Q: The target is a RidA family protein from Alphaproteobacteria: MPDGSQNPISTAIRAGDFGFISGLMPKDDDGQLVTGDITHQTEAVMKRLQATGERAGCRMEDVVKCTVWLTHPEDFAEFNRIYASYFSEPLPARSAVRADLLLPGVRVEIEATCHKPRSRVYPNTHG

The starting antibody Fv, with its H: and L: chains each numbered sequentially, is: VH: EVQLQESGTELVKPGASVKISCKASGYTFTSDLMHWVKQRPEQGLEWIGYIDLEDGYTKYNEKFKVKATLTADQSSSTAYMQLNSLTSEDSAVYFCKRRDQENPGIDYWGQGTTLTVSS VL: DIELTQSPSSLSASLGGKVTITCKASQDVGKVLGWYQHKPGKGPRLLIHYASNLAPGIPSRFRGSGSGRDYSFSISNLEGGDIATYYCLQYLYGSTFGGGTKLEIK

In silico complex, binder last:
Amino acid sequence: MPDGSQNPISTAIRAGDFGFISGLMPKDDDGQLVTGDITHQTEAVMKRLQATGERAGCRMEDVVKCTVWLTHPEDFAEFNRIYASYFSEPLPARSAVRADLLLPGVRVEIEATCHKPRSRVYPNTHG
Amino acid sequence: EVQLQESGTELVKPGASVKISCKASGYTFTSDLMHWVKQRPEQGLEWIGYIDLEDGYTKYNEKFKVKATLTADQSSSTAYMQLNSLTSEDSAVYFCKRRDQENPGIDYWGQGTTLTVSS
Amino acid sequence: DIELTQSPSSLSASLGGKVTITCKASQDVGKVLGWYQHKPGKGPRLLIHYASNLAPGIPSRFRGSGSGRDYSFSISNLEGGDIATYYCLQYLYGSTFGGGTKLEIK
């Protein structure tokens, strides 16, 4: 915010064995929008999902649910190709819908839920 | 006005550790990443990692995961980088930097901390 | 991790001339790539952000272009003050500098 205030949300929050990841727009690590076609935006938003998950102690294989908003239904095939490259079986459950999004030029937004029981420890999760 | 003030020049012995500081001022503290960069004349610029001053989350260049430890003090807006088991390869200038939160064409760099590891 | 391969490692050119430097990323970086000038004894200076946008106060004889994995940077009308080492930087996911290009002007 120009006056230094924050949005009144958490980017990720844990509740028990679950992590809840806020809707993410395609941004670089420093929070600046990545524009361009759906290829560029999907790569950015999926990397951001990975990074945000790491901050909540979750890896991509821990993701169990995604919700995807696309502004242009014709982008779905290319979005889907890139999206799929970030997951292995079993794939997360998913809703994908067409919707207008809050910021001009943004073509995609994604939110996710991860499940990581506290007994599971990943190598090199500290860092 | 945004300013990044680093700690002063260090002369240290091999095997020791050093802790370099970077104090940020002149902006409202939010989800703000402080990056660290190593500069050597023959090897150029290398990104070490970043720390989020808000919550302490870190991300490292793989080459520096063992060598460097990034920490922060939220109350003073100060980031720290500790370098362990120093060798002559660690002699370098170390910069902290951040990007402007609103204008992506602007970034801010500390003045640099020169580290000399004498053999 | 995302790697950047910068070419060439050094250049020599005449005053008033033009040089071109390239940077190839190991992955699509979505134009989230910048170009820096670095002179001894000074901190790095941002010249180009988002592949093609001039940073404030940077003259238009500096230009950047590219998308995806392939990026270019050029300096026209070379001046003595352009003697420096130039680096590309991706900042989409972590950060990575290219290996640098040392520019000399004869």

A: All structures and outcomes here are model predictions, untested by experiment.

Q: Does L:Y93R strengthen binding to the target?

A: No, predicted binding gets weaker. L:Y93, in CDR-L3, lies against the target's helical K47 and A51 and hydrogen-bonds to E54. With arginine, no reliable pose emerges. It might pair with E54, but probably fits worse than a flat ring and brings positive charge near K47.

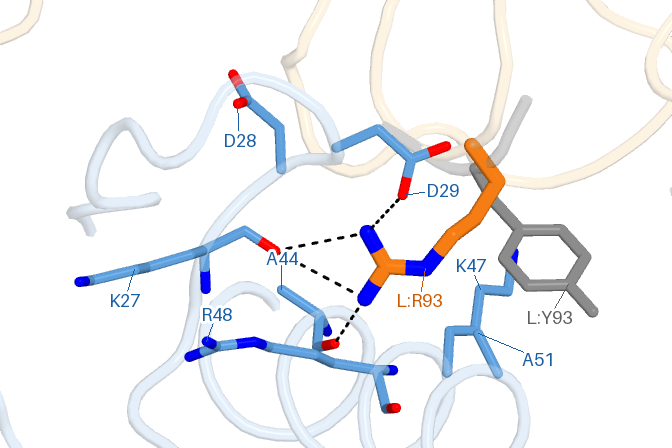
L:Y93R near target K47, R48 and A51, with the old side chain gray, the new one orange and target residues blue. In every panel, a dashed line is a polar contact in that particular model; the description keeps to bonds found in a majority of the models.

Q: Would L:Y91F be preferred over the template, the best design so far?

A: No, neither is predicted to bind better. Either ring at this CDR-L3 position rests on target D28, so the hydroxyl seems dispensable. L:Y93 also gains contact with target Q50, but the template stays.

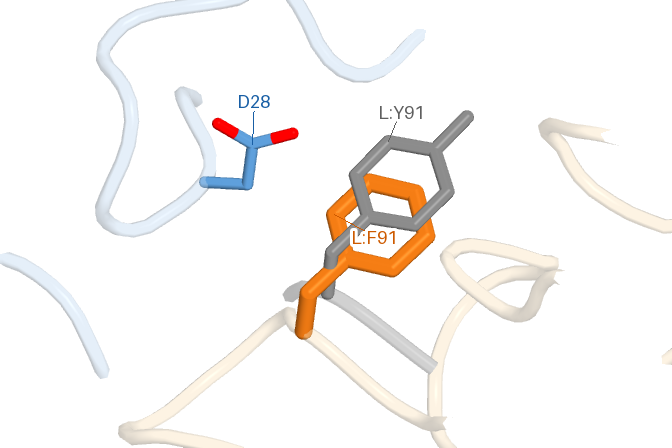
L:Y91F beside target D28.

Q: Does L:Y93L bring about stronger binding than the template's?

A: No, predicted binding weakens greatly, and the complex becomes uncertain. Leucine is hydrophobic but cannot hydrogen-bond to target E54, and it probably covers K47 and A51 less well than the ring.

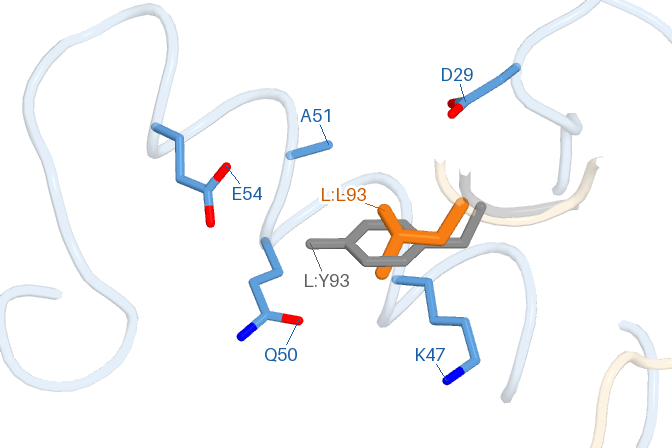
L:Y93L near target K47, A51 and E54.

Q: Is L:V32R affinity-enhancing, affinity-reducing or neutral?

A: Affinity-reducing, by prediction. L:V32, in CDR-L1, sits against target D28 and V34. Arginine could in principle pair with D28, yet yields no dependable pose, perhaps because the space suits a compact nonpolar group.

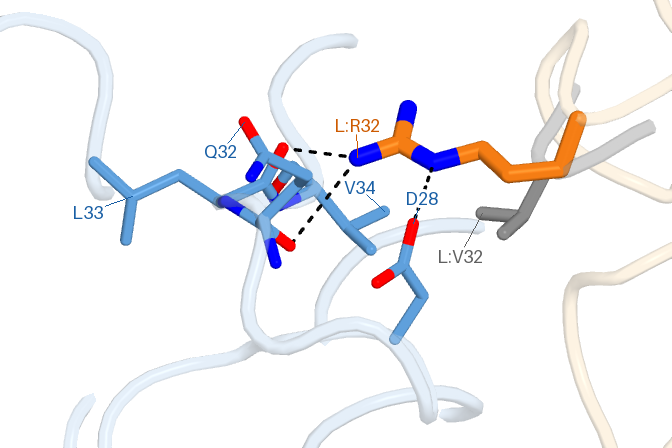
L:V32R near target D28 and V34.

Q: Does H:L33I strengthen binding?

A: No, computed binding gets weaker. H:L33, in CDR-H1, presses against D29 and D30 in the target's acidic loop. Isoleucine leaves the placement uncertain. It is equally greasy but branches nearer the backbone, which suggests that shape matters here.

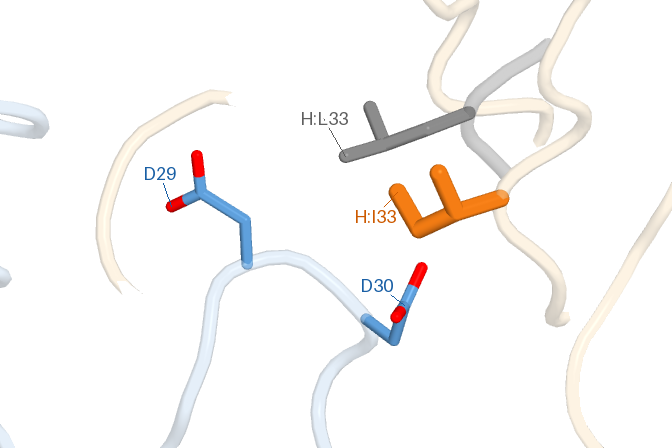
H:L33I beside target D29 and D30.

Q: Would H:Y50F be preferred over the template?

A: No, the template is predicted to bind better. H:Y50, in CDR-H2, both touches and hydrogen-bonds to target D29. Phenylalanine gives no trustworthy pose; a ring without its hydroxyl may be a poorer neighbor for a carboxylate.

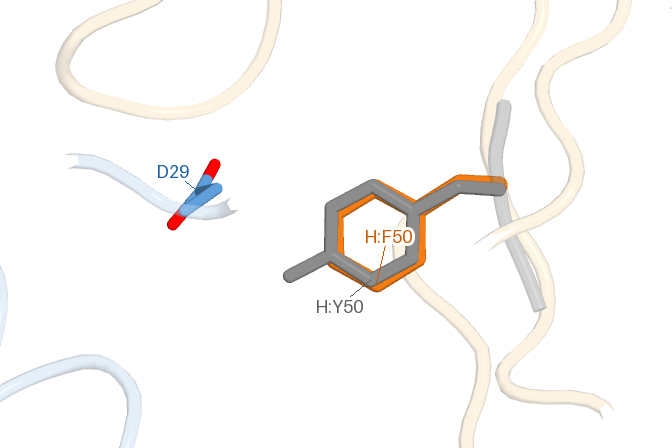
H:Y50F beside target D29.

Q: Does H:P104L bring about stronger binding?

A: No, modelled binding weakens. H:P104 rests against target Q32, and the leucine design cannot be placed with confidence. Proline restricts the backbone, so it may hold CDR-H3 in a useful shape.

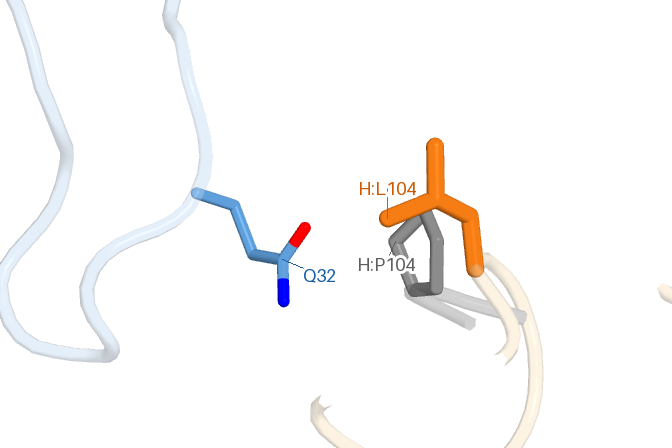
H:P104L beside target Q32.

Q: How would you classify the effect of H:L33S on affinity?

A: It is predicted to be affinity-reducing. Serine could hydrogen-bond to an aspartate, but no convincing pose replaces leucine's contact with target D29 and D30. Since isoleucine also falls short, both leucine's size and its shape appear useful.

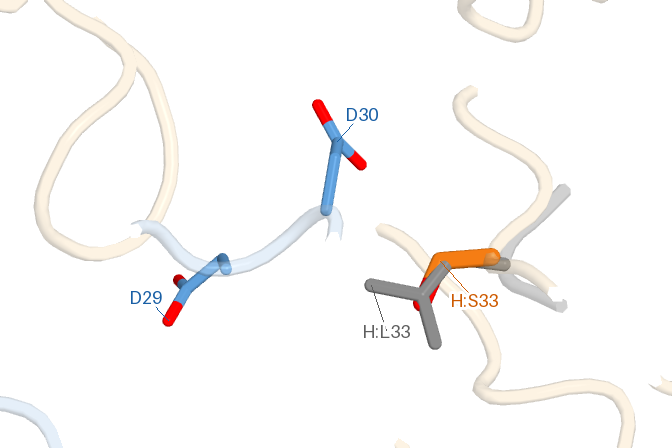
H:L33S beside target D29 and D30.

Q: Does H:K59V strengthen binding?

A: No, binding is expected to get weaker. H:K59, in CDR-H2, only grazes target D29 and E54, yet valine leaves the pose unresolved. Such faint contact explains little, though losing a positive charge near these acids could matter.

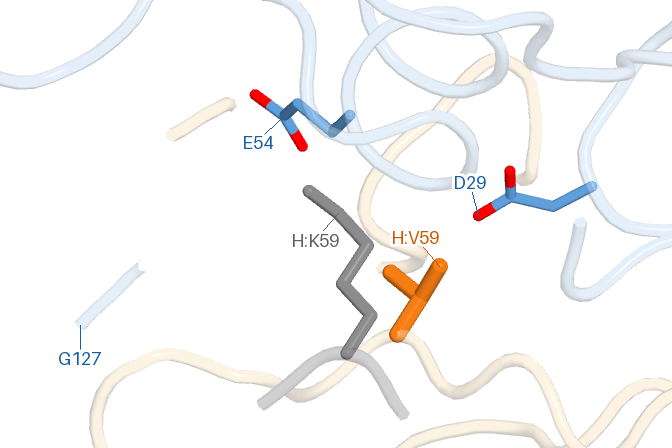
H:K59V near target D29 and E54.

Q: Would L:G30S be preferred over the template?

A: Yes, it is predicted to bind better. The CDR-L1 glycine scarcely reaches target V34 and H40, whereas serine lies against H40 and hydrogen-bonds to its backbone, plausibly anchoring the loop. Nearby, L:Q27 loses its hydrogen bond to target K47, while L:D28 gains one through the backbone and comes close to the like-charged target E43. This design becomes the template.

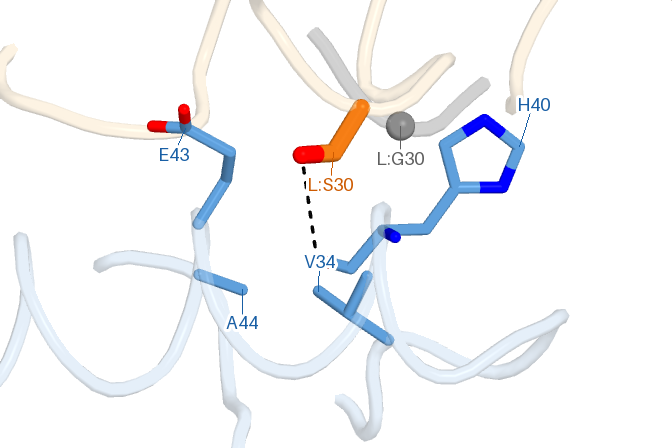
L:G30S near target V34, H40 and E43.

Q: Does H:Q101L bring about stronger binding than the new template's?

A: Yes, stronger binding is predicted. This CDR-H3 position keeps its backbone hydrogen bond to target Q32, and leucine adds side-chain packing against that residue. H:S31 also gains contact and a hydrogen bond with target D30, while L:Y91 loses touch with target D28. A closer fit around the loop may explain the gain, and the edit joins L:G30S in the template.

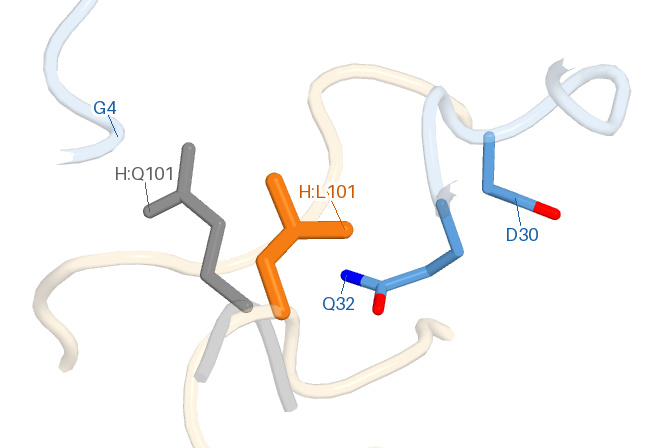
H:Q101L near target D30 and Q32.

Q: Is L:Y93H affinity-enhancing, affinity-reducing or neutral?

A: Strongly affinity-reducing, in the prediction. In this template the tyrosine covers target K47, Q50 and A51 and hydrogen-bonds to Q50 and E54. Histidine produces no credible pose. Taken with arginine and leucine, this suggests the site needs both a broad ring and a far-reaching hydroxyl.

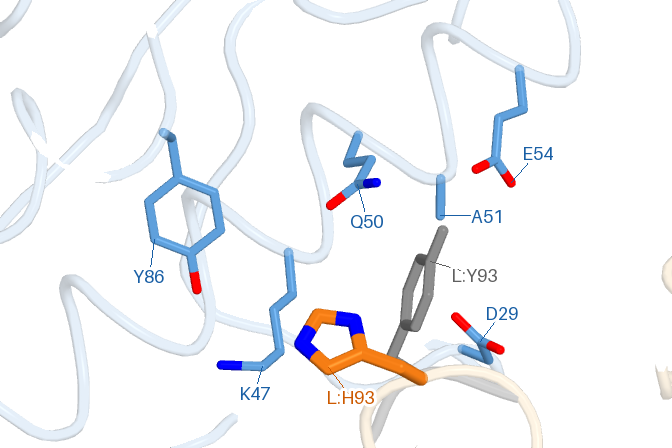
L:Y93H, laid onto the earlier design's pose, near target K47, Q50, A51 and E54.

Q: Does H:R99H strengthen binding?

A: No, predicted binding gets weaker. H:R99, in CDR-H3, forms salt bridges with target D28 and D30 and lies along D30. With histidine, the antibody adopts a different pose, in which this residue hydrogen-bonds to target R55. Shorter and mostly neutral, histidine probably cannot hold the acidic loop.

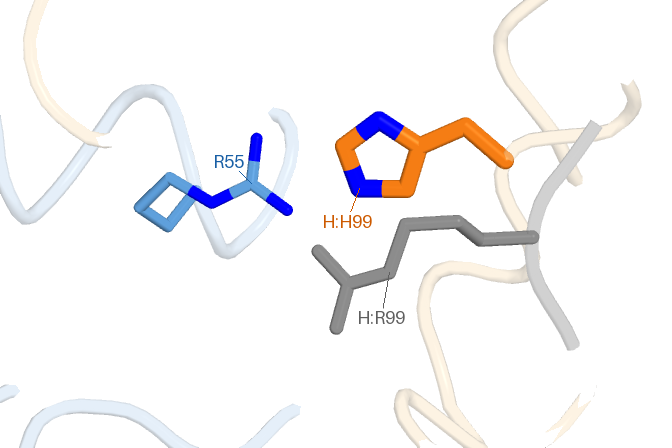
H:R99H with target R55, the old binder laid onto the new pose.

Q: Would H:Y50F be preferred on the current template?

A: No, the template is predicted to bind far better, and the phenylalanine design again has no settled pose. Here H:Y50 touches target D29 without hydrogen-bonding to it, so loss of that bond cannot be the whole explanation. The contacts leave the size of the penalty unexplained.

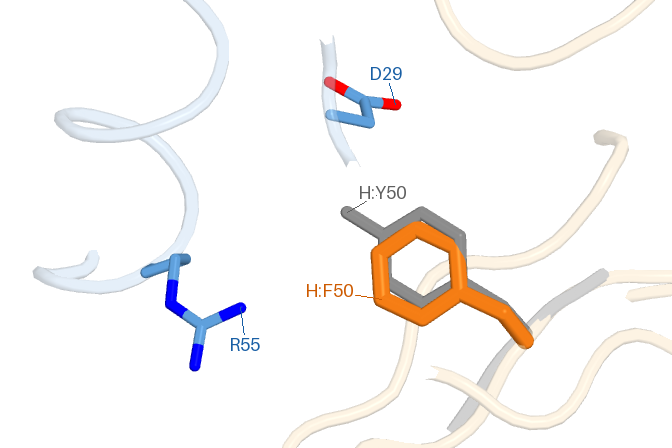
H:Y50F, laid onto the earlier design's pose, near target D29 and R55.

Q: Does L:D28H bring about stronger binding?

A: Yes, the model predicts stronger binding. The CDR-L1 aspartate sits against target E43, negative beside negative. Histidine keeps that contact and the backbone hydrogen bond to target K47, and also reaches H40. Relief of repulsion and added packing likely outweigh a lost backbone hydrogen bond between L:L92 and target D29. The edit is carried into the template.

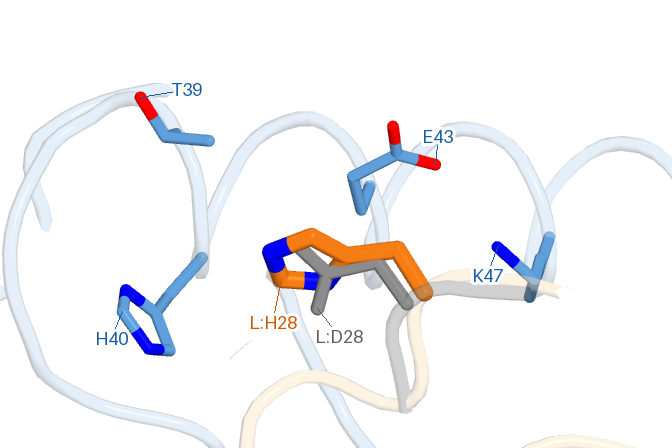
L:D28H near target H40, E43 and K47.

Q: How would you classify H:R99E?

A: Strongly affinity-reducing, as computed. The salt bridges to target D28 and D30 disappear, and glutamate pairs with target R55 in a different pose. The acidic loop presumably repels it. As with histidine, a new contact elsewhere does not make up for losing arginine.

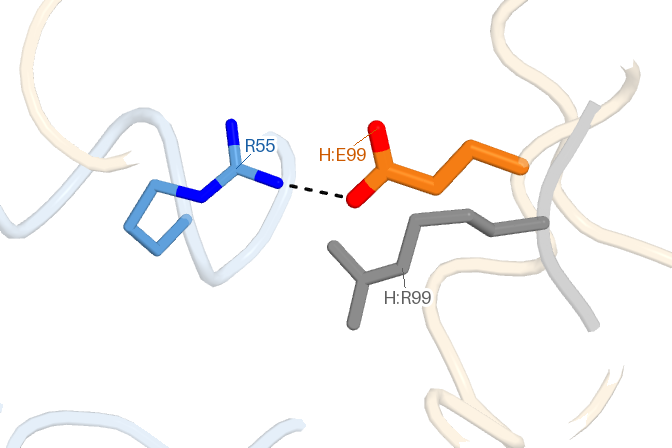
H:R99E with target R55, the old binder laid onto the new pose.

Q: Does L:Q27T strengthen binding?

A: No, predicted binding stays about the same. Threonine touches target K47 as the CDR-L1 glutamine does. L:H28 gains contact with target T39, while the framework residue L:I2 loses contact with K47. These shifts may offset each other, and the template is unchanged.

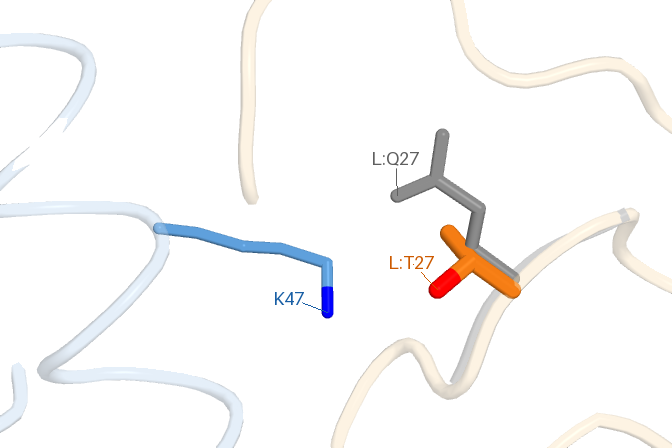
L:Q27T beside target K47.

Q: Which design is best overall?

A: The one carrying L:G30S, H:Q101L and L:D28H. It has a confidently modelled interface and is predicted to bind far better than the start: VH: EVQLQESGTELVKPGASVKISCKASGYTFTSDLMHWVKQRPEQGLEWIGYIDLEDGYTKYNEKFKVKATLTADQSSSTAYMQLNSLTSEDSAVYFCKRRDLENPGIDYWGQGTTLTVSS VL: DIELTQSPSSLSASLGGKVTITCKASQHVSKVLGWYQHKPGKGPRLLIHYASNLAPGIPSRFRGSGSGRDYSFSISNLEGGDIATYYCLQYLYGSTFGGGTKLEIK

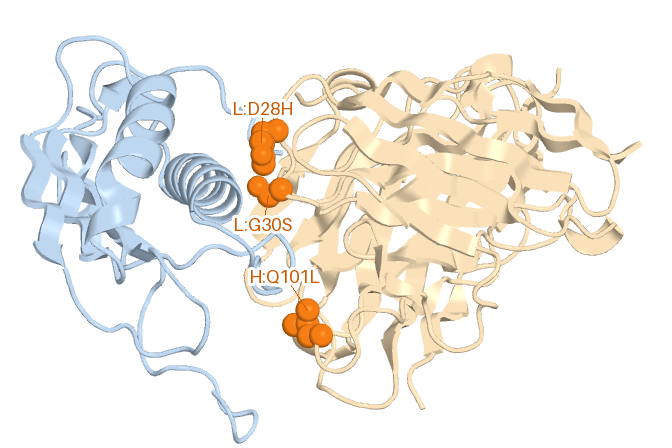
The whole final complex, with the target pale blue, the binder pale orange and side chains that differ from the start as orange spheres.

Q: What does this target want from a binder?

A: At the target's acidic loop, the predictions favor a long positive side chain, H:R99, bridging D28 and D30, with H:L33 and H:Y50 against D29 and compact L:V32 against D28 and V34. Beside target Q32, they favor leucine at H:101 and proline at H:104.

Along the target's helix, they favor a small hydrogen-bonding serine at L:30 by H40, histidine over an acid at L:28 by E43, and tyrosine at L:93 spanning K47 to E54. In the final model H:K59 pairs with target E54, and H:D52 and H:D55 pair with R55, although no edit probes those aspartates.

L:Y91F and L:Q27T appear tolerated. The predictions argue against placing acids beside the target's acids, putting arginine at L:32, or trading H:L33, H:Y50 or L:Y93 for even similar-looking side chains.